# Reading a nanobody interface, round by round

The target is a siderophore-related nonribosomal peptide synthase from Paraburkholderia, possibly just one domain of it. Its site is helical, and the binder is a 122-residue nanobody.

Target sequence: MNGEVTELRDHAFARAAEANAHKDAESTELSAAIRCEAATRARVAISHQRLLRQRALVHGLAVGGVDQSFARHCLQGLEDSFHALSLIWEMRLHKLDALLDSEAR

Starting nanobody: QVQLQESGGGLVQPGGSLRLSCSASGSTSRILGMGWYRQALGKQRELVANIPLSGEINYIDSVKGRFTISRDNAKNMVYLQMNSLKPEDTAVYFCNAEAISAYRSSGSEEYWGQGTQVTVSS

Predicted starting complex, target first:
Amino acid sequence: MNGEVTELRDHAFARAAEANAHKDAESTELSAAIRCEAATRARVAISHQRLLRQRALVHGLAVGGVDQSFARHCLQGLEDSFHALSLIWEMRLHKLDALLDSEAR
Amino acid sequence: QVQLQESGGGLVQPGGSLRLSCSASGSTSRILGMGWYRQALGKQRELVANIPLSGEINYIDSVKGRFTISRDNAKNMVYLQMNSLKPEDTAVYFCNAEAISAYRSSGSEEYWGQGTQVTVSS
């Protein structure tokens, strides 16, 4: 029985397993970043559509000569909510871009 | 930064058709929506149609049933098919994109093309 050959094979397996674990962790982090970006994008899209509808309402009231002060107040609230979501989305896009760039190396 | 380039404008007789194209380049992954505006001589720029990220397409009433906006995400292109053209459709047509911006208090920034002239006359 050659114990030296067996020990060399065991060391090679350990190094390969460590390399695979690093690859799997990077792939998992990328997959999570993809899902997080997609989820945030969907929330941003909904918030943006509400903003577009409120902008159209404010415009229509102004053209019709109707008091738009309440509608403008609501618009400000929607703009504030949208702004907060867009900052989160920007962070998620930056994270995803960084992971994709390191993957291409 | 998003850059927009329009094409497809021209001179056409009443009842005719034109197809406008808009190519987007740059930071296109950040686009919230794209659309077409028009500005007739002596008038304010007005929305014609838009297609936001949500997919809820909007048209102004005067073009409904005659104009169709569509998007090709793979090519970053937006199109405006204009049918049954009328003299009152005469204007410079501008492509527009809205994109998120961390540097704006509103959370977004608008980008515009240079415009393409559409003239409808007999």
């Amino acid at each position: 029985m050659n114990g030296e050959v067996t020990e060399l094979r065991d060391h090679a397996f350990a190094r390969a397993a460590e390399a695979n674990a690093h690859k799997d962790a990077e792939s998992t982090e990328l997959s999570a970043a993809i899902r997080c970006e997609a989820a945030t994008r969907a929330r941003v899209a909904i918030s943006h559509q509400r903003l577009l509808r409120q902008r159209a309402l404010v415009h229509g009231l102004a053209v019709g000569g109707v008091d738009q002060s309440f509608a403008r107040h609501c618009l400000q609230g929607l703009e504030d909510s949208f702004h907060a979501l867009s900052l989160i989305w920007e962070m998620r896009l930056h994270k995803l871009d960084a992971l994709l760039d390191s993957e291409a190396r | 930064q998003v850059q927009l380039q329009e094409s497809g404008g021209g001179l056409v007789q009443p009842g005719g058709s034109l197809r406008l194209s808009c190519s987007a380049s740059g930071s296109t992954s950040r686009i919230l929506g794209m659309g077409w505006y028009r500005q007739a001589l002596g008038k304010q720029r007005e929305l014609v149609a838009n297609i936001p990220l949500s997919g809820e397409i909007n048209y102004i009433d005067s073009v409904k049933g005659r104009f169709t906006i569509s998007r090709d995400n793979a090519k970053n292109m937006v199109y405006l098919q204009m049918n049954s053209l009328k003299p009152e459709d005469t204007a410079v047509y501008f492509c527009n994109a809205e994109a998120i911006s961390a540097y704006r208090s509103s959370g977004s920034e608008e980008y515009w093309g240079q415009g393409t002239q559409v003239t409808v006359s007999s």

Every structure and binding outcome here comes from computation, not measurement. Numbering is sequential along each chain, and substitutions always belong to the binder.

## Round 1: S29R

S29, in CDR1, only grazes target W89. True or false: relative to the starting design, S29R would favor binding?

True, the prediction improves, and S29R joins the running best. Arginine lies against target L93 and forms a salt bridge with target D97. Its reach and charge probably outweigh the contacts that CDR3 loses with target E90 and H83.

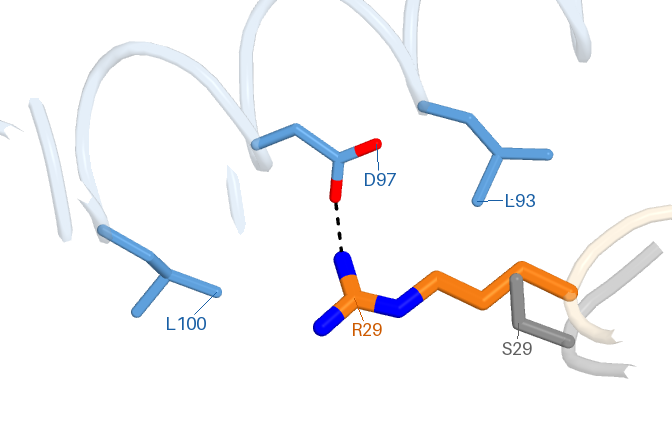
S29R near target L93, D97 and L100, with the old side chain gray, the new one orange and target residues blue. In every panel, a dashed line is a polar contact in that particular model; the text counts only contacts that most of the models share.

## Round 2: L32S/E98F/S101N

L32 rests against target H48 and F82, and S101 brushes target H83. E98, in CDR3, hydrogen-bonds to target H48 and pairs with target R55. Would L32S/E98F/S101N outperform the running best?

No, it is predicted to underperform badly, with no reliable placement on the target. Losing both hydrophobic and polar contacts could explain this, but no single substitution can be blamed.

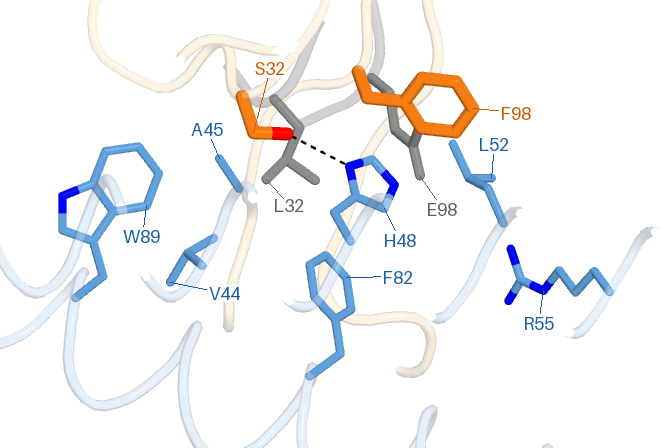
L32S and E98F near target H48, R55 and F82.

## Round 3: L53I

L53, in CDR2, contacts target R41, A45 and W89. Does L53I improve or worsen binding?

Neither; the prediction looks neutral, so leucine stays. Isoleucine keeps only target A45, and binder S54 loses its hydrogen bond to target Q49. Binder I100 regains target E90, perhaps compensating.

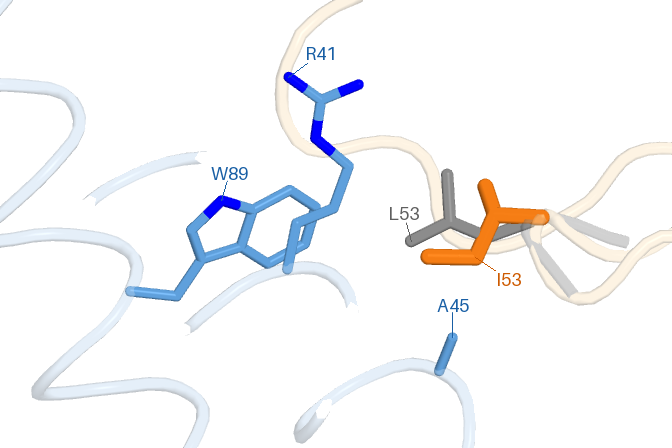
L53I near target R41, A45 and W89.

## Round 4: R29I/E98N/A102N

R29 pairs with target D97, E98 engages target H48 and R55, and the backbone of A102 hydrogen-bonds to target H83. Can R29I/E98N/A102N be regarded as beneficial?

No, it is predicted to be strongly detrimental, and no dependable complex emerges. Removing the charges from both salt bridges is a plausible cause, though A102N may contribute.

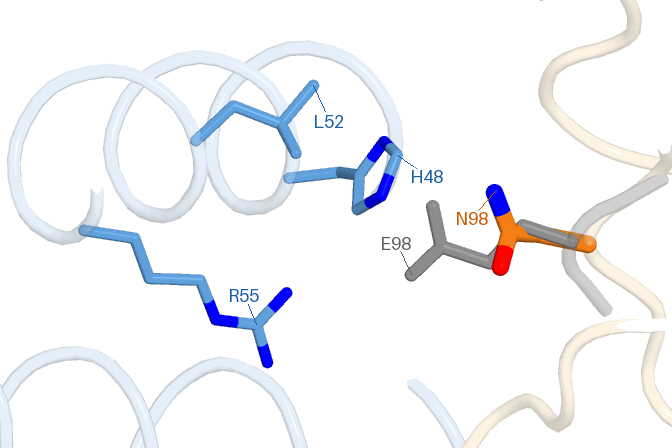
E98N near target H48, L52 and R55, with the variant laid onto the earlier design's pose.

## Round 5: R30Q/S101H/G107H

R30 forms a salt bridge with target E90 and leans on target L93. S101 skims target H83, and G107 skims target F82, H83 and S86. True or false: R30Q/S101H/G107H would favor binding?

False; predicted binding falls sharply, and the binder's position becomes uncertain. Glutamine lacks arginine's charge, and the histidines may crowd CDR3, but these effects cannot be separated.

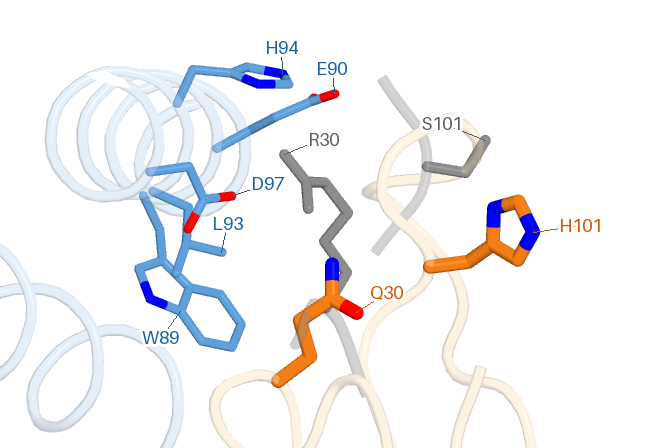
R30Q and S101H, with target E90, L93 and D97.

## Round 6: R29W/L53W/A102T

R29 meets target L93 and D97, L53 meets target R41, A45 and W89, and A102 bonds to target H83. Would R29W/L53W/A102T outperform the running best?

No, it is expected to do far worse, and it finds no convincing orientation. The lost charge or the bulky tryptophans could be responsible.

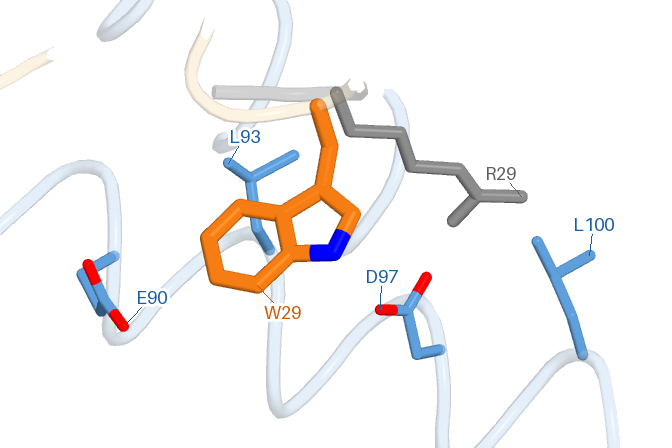
R29W near target L93 and D97, with the variant laid onto the earlier design's pose.

## Round 7: R30N

R30 holds target E90 and L93. Does R30N alone improve or worsen binding?

It worsens predicted binding. Short, neutral asparagine gives up the salt bridge and only brushes target W89 and L93. Although binder I100 regains target E90, position 30 appears to need length and positive charge.

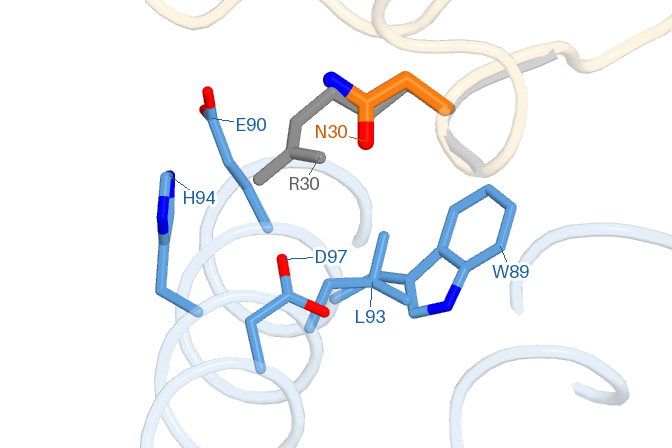
R30N near target W89, E90 and L93.

## Round 8: G33A/I100A/S105R

G33 has no steady target contact, I100 sits against target S86 and W89, and S105 grazes target H83. Can G33A/I100A/S105R be regarded as beneficial?

Yes, it is predicted to help, and all three substitutions carry forward. A100 keeps target W89, A33 lightly meets target H48, and R105 skims target Q76, E79 and H83.

Binder A102 now contacts target L87, and the backbone of binder G107 hydrogen-bonds to target S86. A smaller residue at 100 may let CDR3 settle closer, but the credit belongs to the set.

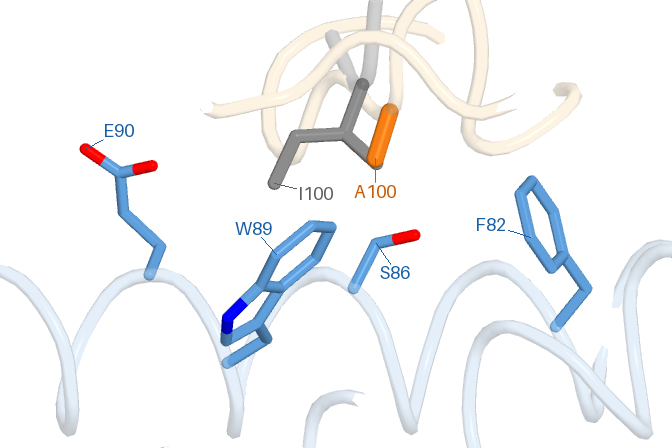
I100A near target S86, W89 and E90.

## Round 9: E98I

E98 lies against target H48, hydrogen-bonds to it and pairs with target R55. True or false: E98I would favor binding?

False; it strongly disfavors predicted binding, leaving no trustworthy pose. Isoleucine can make neither polar interaction. The phenylalanine and asparagine variants also fare badly, but this round isolates the position and suggests that the carboxylate matters.

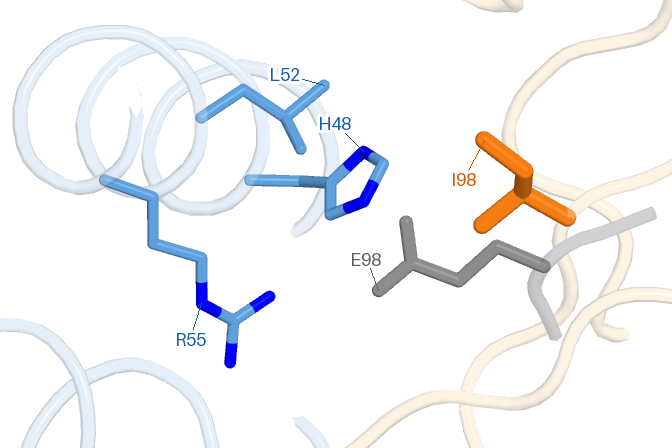
E98I near target H48, L52 and R55.

## Round 10: P52L

Binder P52 makes only slight contact with target L52. Would P52L outperform the running best?

Yes, it is predicted to, and it is kept. The new leucine nestles against target Q49 and L52, while binder S54 gains contact with target A45 and Q49. Fuller packing on this helix probably explains the gain.

Binder A102 loses its bond to target H83, and binder E98 loses its salt bridge with target R55. This hints that the glutamate matters mainly through target H48.

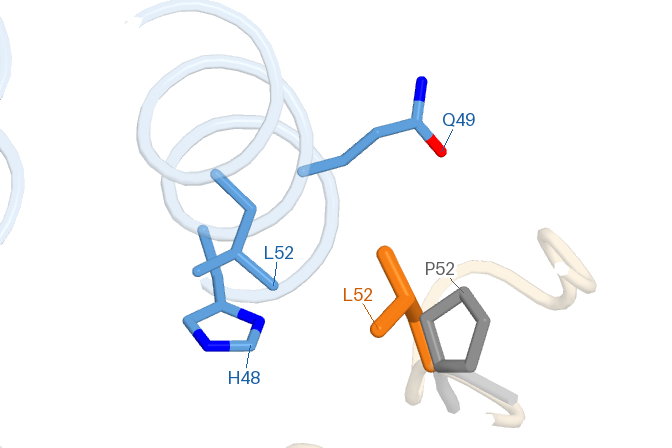
P52L near target H48, Q49 and L52.

## Round 11: S106D/G107Y/S108D

S106 grazes target F82, S108 rests on it, and the backbone of G107 bonds to target S86. Does S106D/G107Y/S108D improve or worsen binding?

It worsens the prediction. D108 pairs with target R55 and binder R105 with target D80, but Y107 has no steady contact and D106 approaches the like-charged target E79. Repulsion and the lost backbone bond may outweigh the gains.

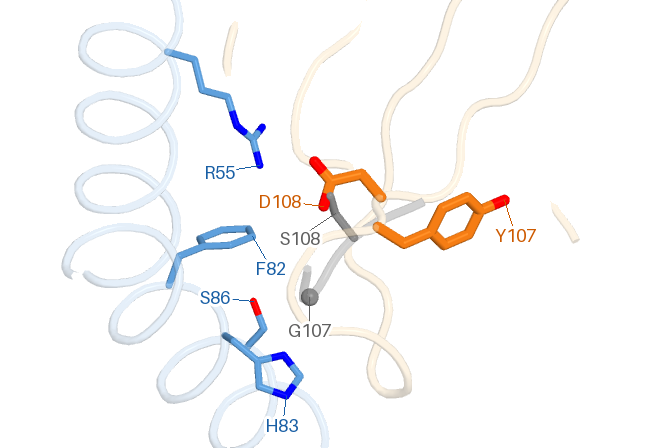
S108D and G107Y near target R55, F82 and S86.

## Round 12: E56F/A102S/S108D

E56 contacts target Q49 and pairs with target R53. A102 now lies against target E90, and S108 against target F82. Can E56F/A102S/S108D be regarded as beneficial?

No, it is predicted to be detrimental. S102 hydrogen-bonds to target H83 and E90, and D108 pairs with target R55. However, F56 forfeits the salt bridge, binder G107 loses its bond to target S86, and binder E98 no longer nestles against target H48. These losses may dominate, though no substitution is isolated.

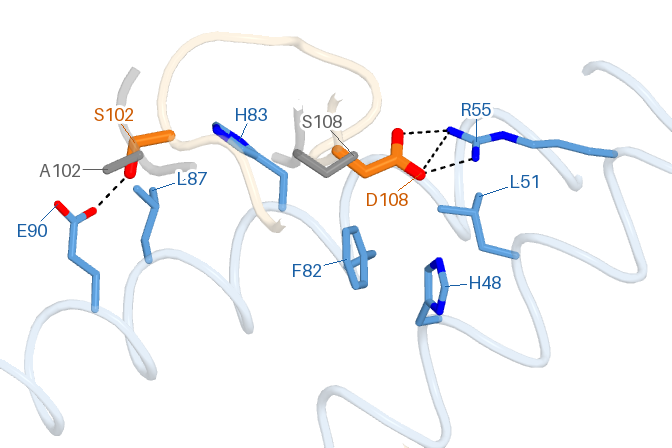
A102S and S108D near target R55, F82, H83 and E90.

## Round 13: S54V

S54 touches target A45 and Q49 and hydrogen-bonds to the latter. True or false: S54V would favor binding?

False; predicted binding is essentially unaffected, so serine stays. Valine touches the same residues, and binder E56 picks up a hydrogen bond to target Q49, possibly replacing the lost one.

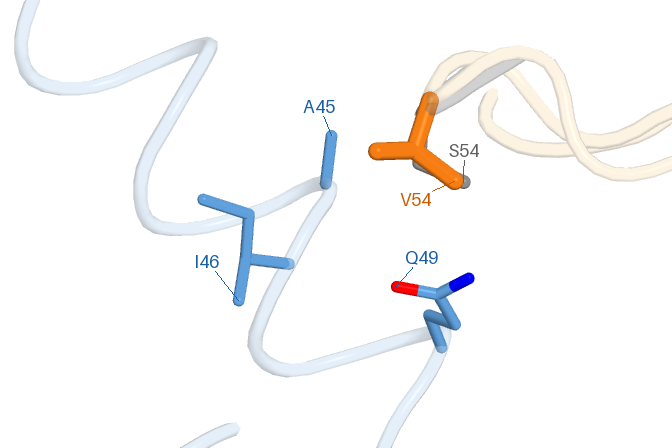
S54V near target A45, I46 and Q49.

## Round 14: L32F

L32 sits against target H48 and F82. Would L32F outperform the running best?

No, it is predicted to fall far short. Phenylalanine keeps these neighbors and adds target W89, but binder R30 loses its salt bridge with target E90. Binder L52 and S54 also lose contact with target Q49 and A45, respectively. The larger ring probably shifts the surrounding loops.

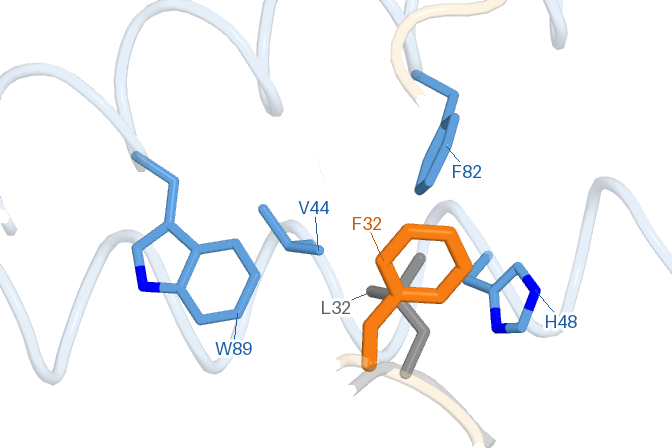
L32F near target H48, F82 and W89.

## Round 15: S108A

S108 rests on target F82. Does S108A improve or worsen binding?

Neither; it is predicted to be neutral and is not kept. Alanine makes the same contact, so the hydroxyl seems dispensable.

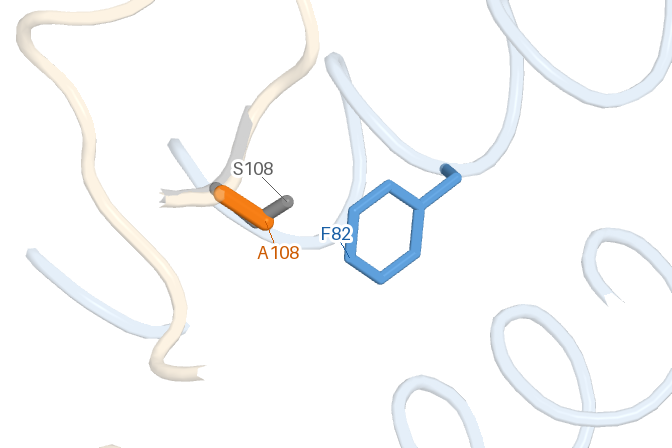
S108A beside target F82.

## Round 16: S106F

S106 only skims target F82. Can S106F be regarded as beneficial?

No, it is predicted to be inconsequential, and serine stays. The ring lies against target E79, a charged residue that probably offers little hydrophobic reward.

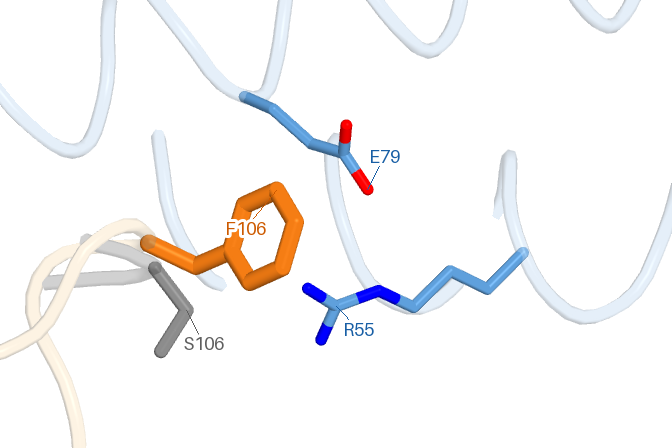
S106F near target R55 and E79.

## What this target wants

The best design overall carries S29R/G33A/P52L/I100A/S105R. It is predicted to bind far better than the start, with a confidently modelled interface.

Final nanobody: QVQLQESGGGLVQPGGSLRLSCSASGSTRRILAMGWYRQALGKQRELVANILLSGEINYIDSVKGRFTISRDNAKNMVYLQMNSLKPEDTAVYFCNAEAASAYRRSGSEEYWGQGTQVTVSS

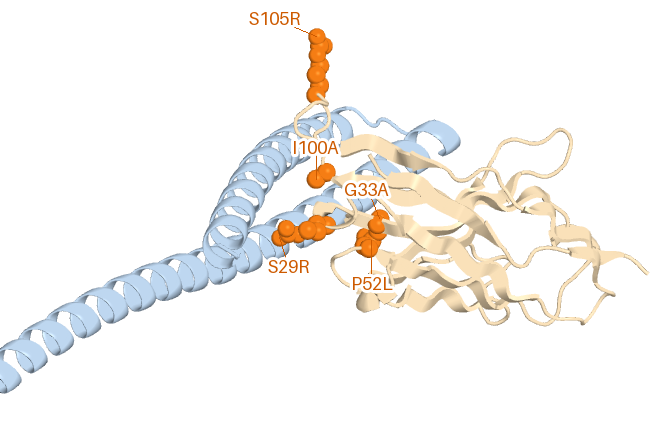
The final complex, with the target pale blue, the binder pale orange and side chains that differ from the start as orange spheres.

The predictions favor arginines at binder positions 29 and 30, facing target D97 and E90, and glutamate at 98, bonded to target H48. They favor leucine at 32 against target H48 and F82, and at 52 against target Q49 and L52.

With less certainty, since these are tested only in combinations, they favor glutamate at binder position 56 for target R53, alanine at 100 against target W89, and glycine at 107 with its backbone bonded to target S86. Positions 53, 54, 106 and 108 tolerate isoleucine, valine, phenylalanine and alanine, respectively, without predicted gain.

The predictions argue against neutralizing binder position 30 or 98, putting phenylalanine at 32 and, more tentatively, placing an acid near target E79. Here, new contacts tend not to pay when they disturb the interactions that carry the interface.